# Minibinder variants against an Actinomycetes cysteine methyltransferase

The target is a cysteine methyltransferase from Actinomycetes.

Target sequence: MDEEYAEAVLDVVEHVPPGRATTYGTVAEVLRERLGRGGPRMVGQVMARSGGAVPWWRVVDASGRPPAAHRTRALALLRAEGCPLTSHDDDARVVLRRAIWWPDDDGPADVGPGVGAPGGDLSGAGAGGS

Starting binder sequence: MSEVERKIARTERRIRNAKGRFRGILAQVRATGSEGARRPAEEVARDFAKAIRRLERRLRELRAELARQ

This is the structural model for those sequences.
């Protein structure tokens, strides 16, 4: 296991604020810039193996869907945190255009959710954009 | 700082942050009035507690390794 990459993934996810979300693609893009390697699949592998003590429910796919194995639990927590969701049922997705959080190099700033890359990209991380 | 010392510091920080989140999950469980929302939160809290215990074991192993250096 690439321990340096795994720790970098967990450090990014650890800082996602309540009520916000990131994607496997967004995390991967940030770490490609910082470490020169990795991709969304590698981020997912780290989360599955080592993500139990970080806010894993705040990491969703490009469509805004939480991890399938834990969807009901993830949605319950996202709702409790006030994360914008598309519906009230188990088929809900995070409304990424409203909830997407972009990590920075030094971790979350005091101003939090308004900081980042608001470049008009609504489709979600997997496609790029930082 | 040695590699083991760096791992210790990171593990300590991860445990501290995870305990803060665990407390937040427990507060949410206590505030939840609906059985439908309460059960998923209790399950996550239980899994989170297990993950924290695994990190605490790792921290003890790392401290023992450092003590042998």

All structures and binding effects described here are predicted by computation, and none has been measured in a laboratory.

## Arg14 to Lys, Asn17 to Gly, Ala18 to Val and Val44 to Ala

The first candidate makes four replacements in the starting binder, which serves as the baseline. On the binder's first helix, Arg14 forms salt bridges with target Glu7, Asp11 and Glu14, Asn17 hydrogen-bonds to target Glu14, and Ala18 rests against target Ala53. On the second helix, Val44 sits against target Trp56, Arg73 and Leu77.

The candidate comes out far behind in the prediction, and the baseline stays. No reliable bound arrangement emerges. Weaker polar contacts, a helix-loosening glycine and altered packing could all contribute.

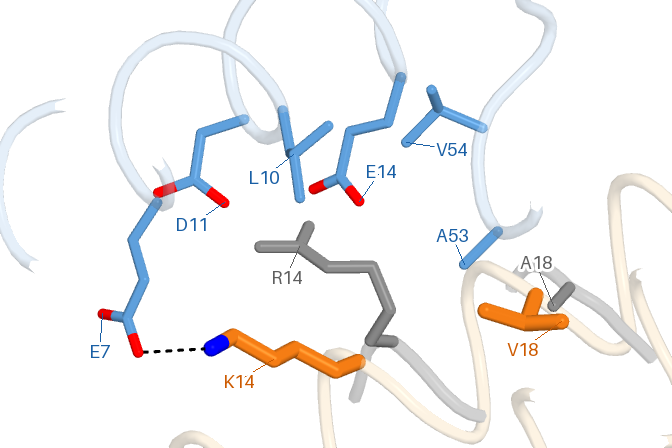
Arg14 to Lys and Ala18 to Val, with old side chains in gray, new ones in orange, and target residues including Glu7, Asp11, Glu14 and Ala53 in blue. In every panel, a dashed line is a polar contact in that particular model; only those that persist from model to model count as bonds in the text.

## Arg21 to Asp

Binder Arg21, on the first helix, hydrogen-bonds to the backbone of target Glu14 and lies against target Pro55. Aspartate shortens the side chain and reverses its charge.

Computed binding goes up sharply, and this candidate becomes the baseline. Asp21 only grazes target Pro55 and Arg58, while binder Arg10 gains a salt bridge to target Glu7. With so little direct contact, the likely benefit is the removal of a positive charge near target Arg58.

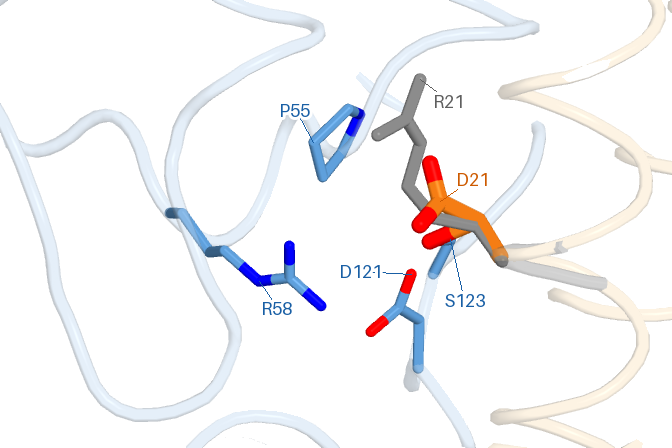
Arg21 to Asp near target Pro55 and Arg58, with the old binder superimposed on the new pose.

## Asp21 to Tyr, Phe22 to Tyr, Ile25 to Leu and Gln28 to Ala

These replacements run along the binder's first helix. Asp21 lightly touches target Pro55 and Arg58, Phe22 has no consistent partner, Ile25 meets target Trp57 and Leu77, and Gln28 meets target Ala80.

The calculation strongly disfavors the set, so it is dropped. Tyr21 contacts the target much as Arg21 did, but Leu25 hardly reaches target Leu77 and Ala28 loses contact. Thinner packing on this hydrophobic patch may explain the result.

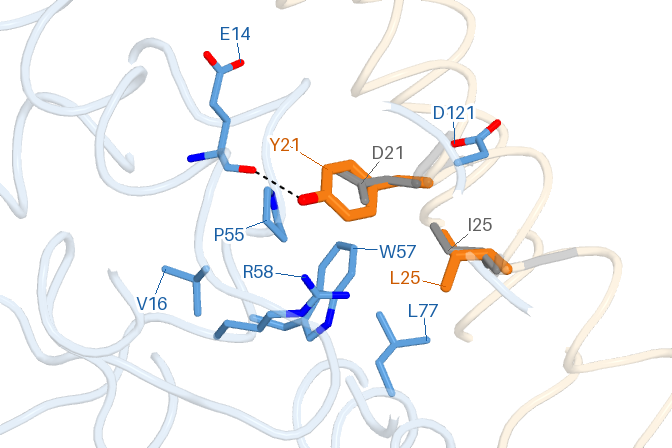
Asp21 to Tyr and Ile25 to Leu with target Glu14, Pro55, Trp57 and Leu77.

## Gly20 to Asn, Gly24 to Leu, Ile25 to Val and Val44 to Met

Neither binder glycine makes a lasting contact. Binder Ile25 lies against target Trp57 and Leu77, and Val44 against target Trp56, Arg73 and Leu77.

Computed binding goes down steeply, leaving the baseline unchanged. The model cannot place this candidate with confidence. Resizing two packed side chains may spoil the fit, but no single replacement can be blamed.

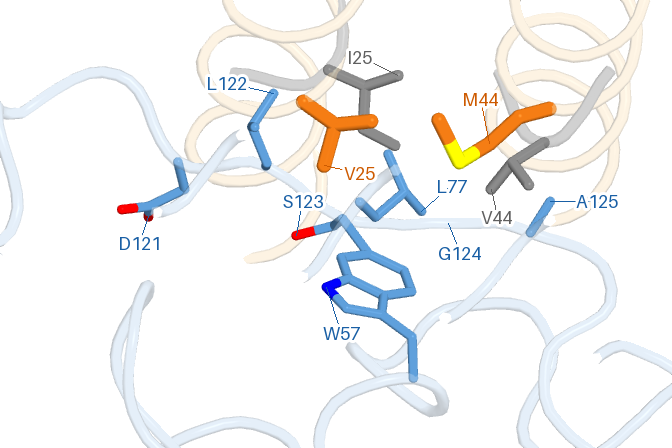
Val44 to Met and Ile25 to Val near target Trp57 and Leu77, with the variant superimposed on the earlier pose.

## Asp21 to Leu

Binder Asp21, at the edge of target Pro55 and Arg58, gives way to an uncharged, hydrophobic side chain.

The prediction is about level, and the baseline keeps aspartate. Leu21 packs against target Pro55 and Trp57, while binder Arg14 loses its packing against target Glu14. The tie suggests that position 21 does not need a negative charge.

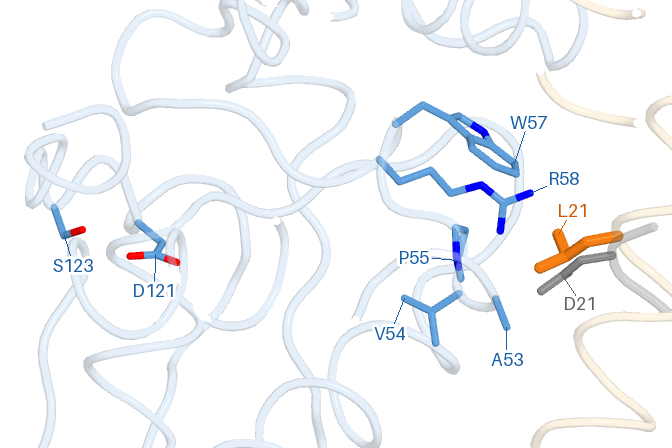
Asp21 to Leu beside target Pro55, Trp57 and Arg58.

## Gly24 to Ile

Binder Gly24, on the first helix, has no side chain and no regular contact with the target. Isoleucine adds a branched hydrophobic group.

This candidate comes out ahead in the prediction and becomes the baseline, carrying Asp21 and Ile24. The binder shifts, and Ile24 settles against target Pro18 and Glu81. Binder Asp21 now reaches target Trp57 and Gln28 reaches target Leu77, although Val44 leaves that leucine and Asp47 loses its salt bridge to target Arg73. The added packing probably outweighs these losses.

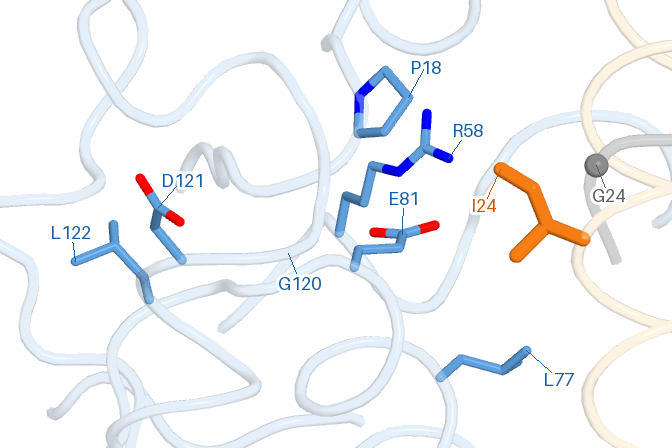
Gly24 to Ile with target Pro18, Arg58, Leu77 and Glu81.

## Arg13 to Met, Ala18 to Tyr, Gln28 to Phe and Ala51 to Ser

Binder Arg13 pairs with target Asp11 and Glu14 and leans on His15. Binder Gln28 touches target Ala76 and Leu77. Both binder alanines face a target loop, Ala18 at Ala53 and Ala51 at Gly52 and Ala53.

The combination is heavily disfavored by the calculation and is not kept. It yields no dependable pose, so the cause is uncertain. Methionine cannot form salt bridges, and tyrosine may be too large beside the loop.

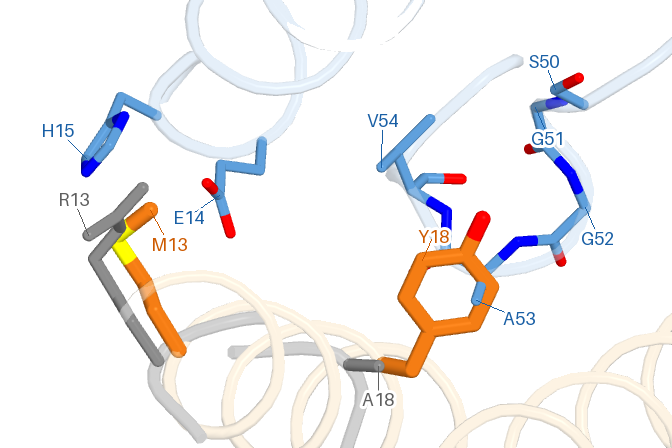
Arg13 to Met and Ala18 to Tyr near target Glu14, His15, Gly52 and Ala53, with the variant superimposed on the earlier pose.

## Arg14 to Lys

Binder Arg14 bridges to target Glu7, Asp11 and Glu14 and packs against target Leu10 and Glu14. Lysine keeps the positive charge.

The candidate falls far behind the baseline in the prediction and is set aside. Lys14 retains only the salt bridge to target Asp11. Arginine's broad guanidinium group can engage several carboxylates at once, which lysine's single amino group apparently cannot match here.

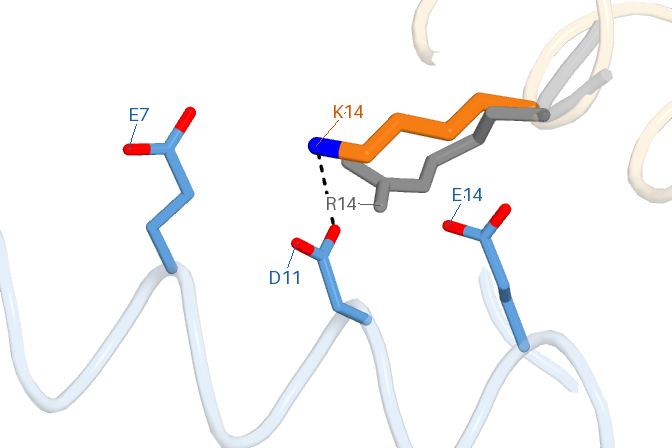
Arg14 to Lys with target Glu7, Asp11 and Glu14, the old binder superimposed on the new pose.

## Pro40 to Leu

Pro40, on the binder's second helix, rests against target Arg73. Leucine is larger and leaves the backbone freer.

Computed binding goes down by a wide margin, so proline stays. Leu40 touches target Arg73 and Ala76, but binder Asn17 loses its hydrogen bond to target Glu14, and Asp21 stops packing against target Pro55 and Trp57. Extra bulk on one helix may unseat the other.

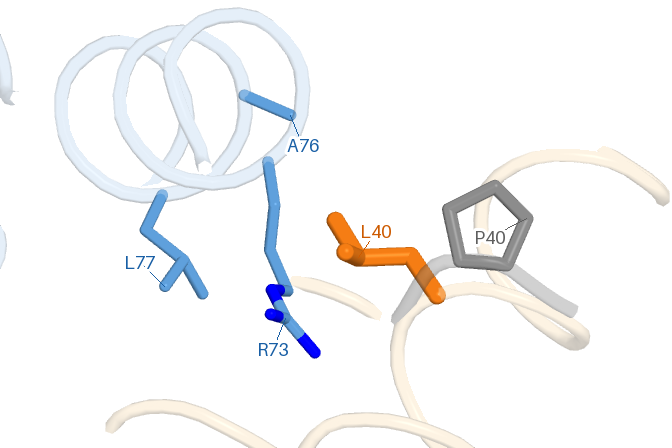
Pro40 to Leu with target Arg73, Ala76 and Leu77, the old binder superimposed on the new pose.

## Asp21 to Lys

In the current baseline, binder Asp21 packs against target Pro55 and Trp57 and forms a salt bridge with target Arg58. Lysine reverses the charge.

The calculation strongly disfavors this replacement, and it is discarded. Lys21 touches target Pro55 and hydrogen-bonds to the target Glu14 backbone, but the salt bridge is gone and binder Ile24 leaves target Pro18 and Glu81. As with arginine, repulsion from target Arg58 is a likely cause.

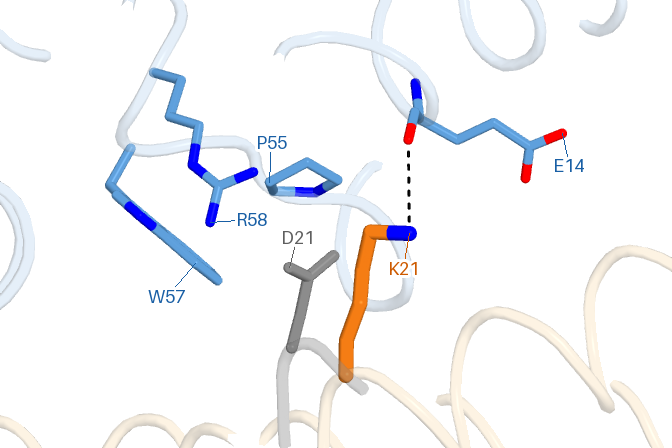
Asp21 to Lys among target Glu14, Pro55, Trp57 and Arg58.

## Leu55 to Tyr

Binder Leu55, on the second helix, touches target Ala53. Tyrosine puts an aromatic ring there.

In the prediction this candidate ends up far behind, and leucine remains. Tyr55 still meets target Ala53, yet binder Asn17, Asp21 and Ala51 lose contacts with target Glu14, Pro55 and Gly52, respectively. The ring may keep the binder from sitting close to the loop.

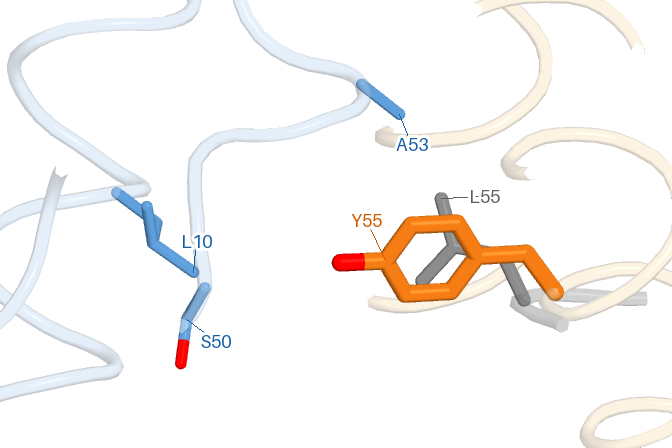
Leu55 to Tyr near target Leu10, Ser50 and Ala53.

## Thr11 to Val, Asp21 to Arg, Ile24 to Gly and Gln28 to Ala

On the binder's first helix, Thr11 has no stable contact and Asp21 pairs with target Arg58. Ile24 covers target Pro18 and Glu81, and Gln28 touches target Ala76 and Leu77.

Computed binding drops sharply, and the baseline holds. The binder shifts, with Val11, Gly24 and Ala28 making no lasting contact. Arg21 bonds to the target Glu14 backbone but lies close to target Arg58. Repulsion and lost packing probably both play a part.

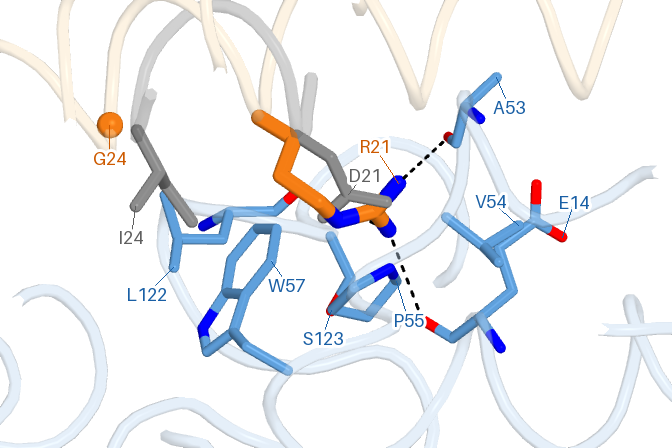
Asp21 to Arg and Ile24 to Gly with target Glu14, Pro55 and Trp57.

## Ile24 to Lys

Binder Ile24 lies against target Pro18 and Glu81. Lysine substitutes a flexible, positively charged chain.

The replacement is strongly disfavored by the calculation and is not carried forward. Lys24 merely brushes target Pro18 and forms no salt bridge with Glu81. Binder Asp21 also loses its hold on target Pro55, Trp57 and Arg58. This spot seems to suit hydrophobic packing better than a positive charge, despite the nearby glutamate.

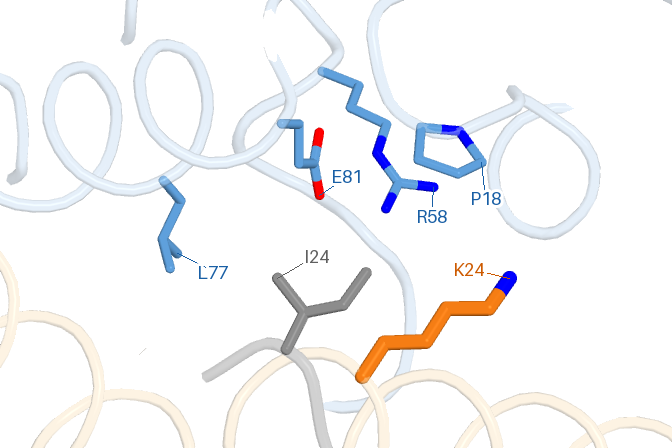
Ile24 to Lys with target Pro18, Arg58, Leu77 and Glu81.

## Asn17 to Asp, Asp21 to Ile, Ile25 to Trp and Phe48 to Thr

Binder Asn17 hydrogen-bonds to target Glu14, Asp21 pairs with target Arg58, and Ile25 meets target Trp57 and Leu77. On the second helix, Phe48 spans target Gly52, Ala53, Val54 and Trp57.

The candidate comes out far behind in the prediction and is dropped. No trustworthy complex is available to explain why. Asp17 might repel target Glu14, while Trp25 and Thr48 might fit the surface around target Trp57 poorly.

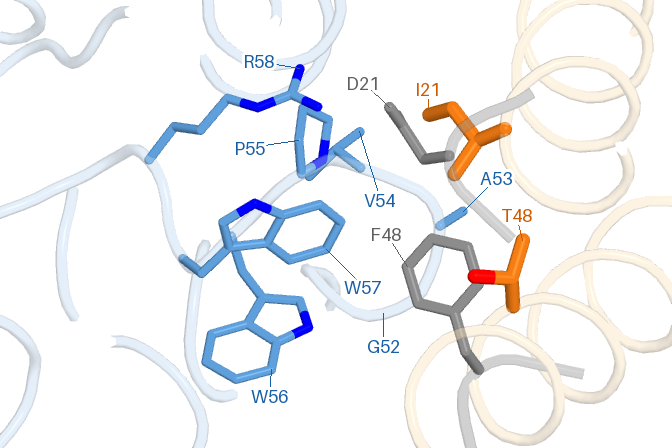
Asp21 to Ile and Phe48 to Thr along the target stretch from Gly52 to Arg58.

## Ala9 to Glu, Arg13 to Ser, Asp21 to Arg and Gln28 to Ala

Binder Ala9 has no regular partner. Arg13 forms salt bridges with target Asp11 and Glu14, Asp21 pairs with target Arg58, and Gln28 rests on target Ala76 and Leu77.

Computed binding goes down, and the baseline is retained. In a shifted pose, Glu9 and Ser13 lack steady contacts, Ala28 grazes target Ala80, and Arg21 bonds to the target Ala53 backbone while sitting near Arg58. New contacts, including a salt bridge from binder Lys7 to target Glu3, may partly offset the lost pairings and the repulsion.

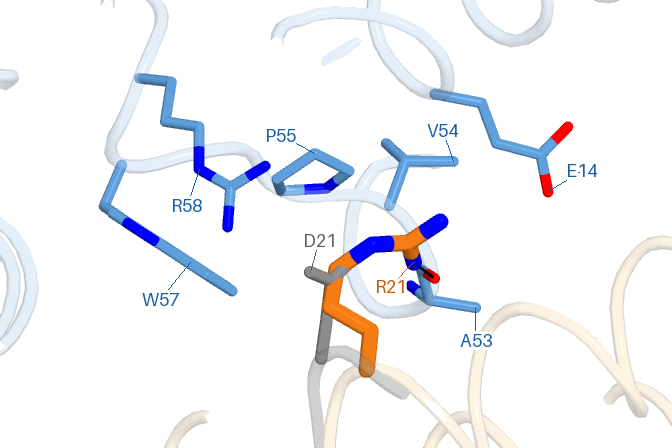
Asp21 to Arg beside target Ala53, Pro55, Trp57 and Arg58.

## Phe22 to Tyr, Ile24 to Gly, Ala41 to Phe and Phe48 to Leu

Binder Phe22 makes no consistent contact, and Ile24 touches target Pro18 and Glu81. On the second helix, Ala41 just reaches target Arg73, while Phe48 covers target Gly52, Ala53, Val54 and Trp57.

The calculation favors this candidate, and all four replacements enter the baseline. The binder shifts, and Phe41 lies across target Ala76, Leu77 and Ala80. Leu48 touches only target Ala53, and neither Tyr22 nor Gly24 holds a contact. Binder Asp47 regains its salt bridge to target Arg73, while Asp21 loses its own to target Arg58. Aromatic packing by Phe41 plausibly compensates for the losses, but that replacement is not tested alone.

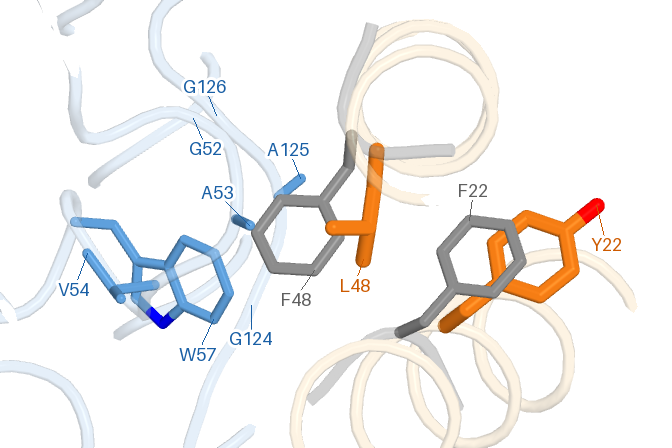
Phe48 to Leu and Phe22 to Tyr with target Gly52, Ala53, Val54 and Trp57.

## Asp21 to Thr

Binder Asp21 now only skims target Pro55, Trp57 and Arg58. Threonine is similar in size but neutral.

Computed binding is essentially unchanged, and aspartate stays. Thr21 packs against target Trp57. Like leucine, it suggests that avoiding positive charge here matters more than supplying negative charge.

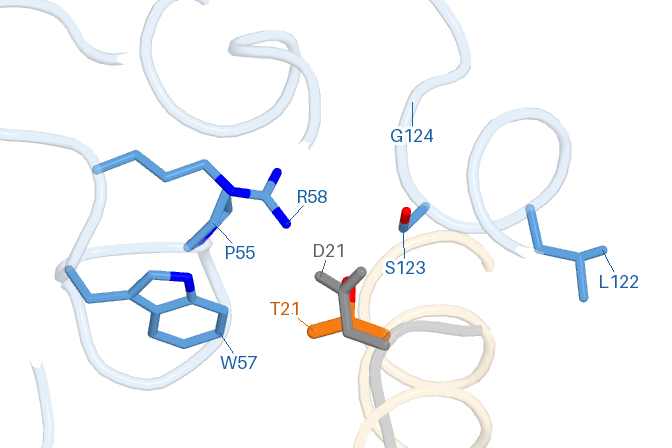
Asp21 to Thr near target Pro55, Trp57 and Arg58.

## The resulting design and what the predictions favor

The best design overall carries Arg21 to Asp, Phe22 to Tyr, Ala41 to Phe and Phe48 to Leu. It comes out far ahead of the start in the prediction, with a confidently modelled interface.

Final binder sequence: MSEVERKIARTERRIRNAKGDYRGILAQVRATGSEGARRPFEEVARDLAKAIRRLERRLRELRAELARQ

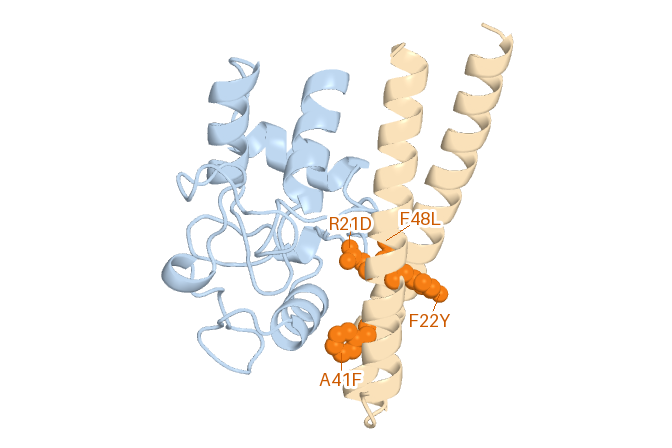
The final complex, with the target in pale blue, the binder in pale orange, and side chains that differ from the start as orange spheres.

Against the target's acidic Glu7, Asp11 and Glu14, the favored design presents Arg10, Arg13, Arg14 and the hydrogen-bonding Asn17. The evidence is clearest at binder position 14, where lysine is a poor substitute. At position 21, near target Arg58, the predictions accept aspartate, leucine or threonine and strongly disfavor arginine and lysine.

Around target Trp56, Ala76, Leu77 and Ala80, the predictions favor largely hydrophobic cover, supplied by binder Ile25, Pro40, Phe41 and Val44. Beside these, binder Glu43 and Asp47 pair with target Arg73. Isoleucine at position 24 helps as a single replacement, although the best design does without it.

The target loop at Gly52 and Ala53 is met by small or aliphatic side chains, binder Leu48, Ala51 and Leu55. The predictions argue against tyrosine at binder position 55, leucine at 40 and lysine at 24, each of which costs contacts elsewhere in the modelled interface.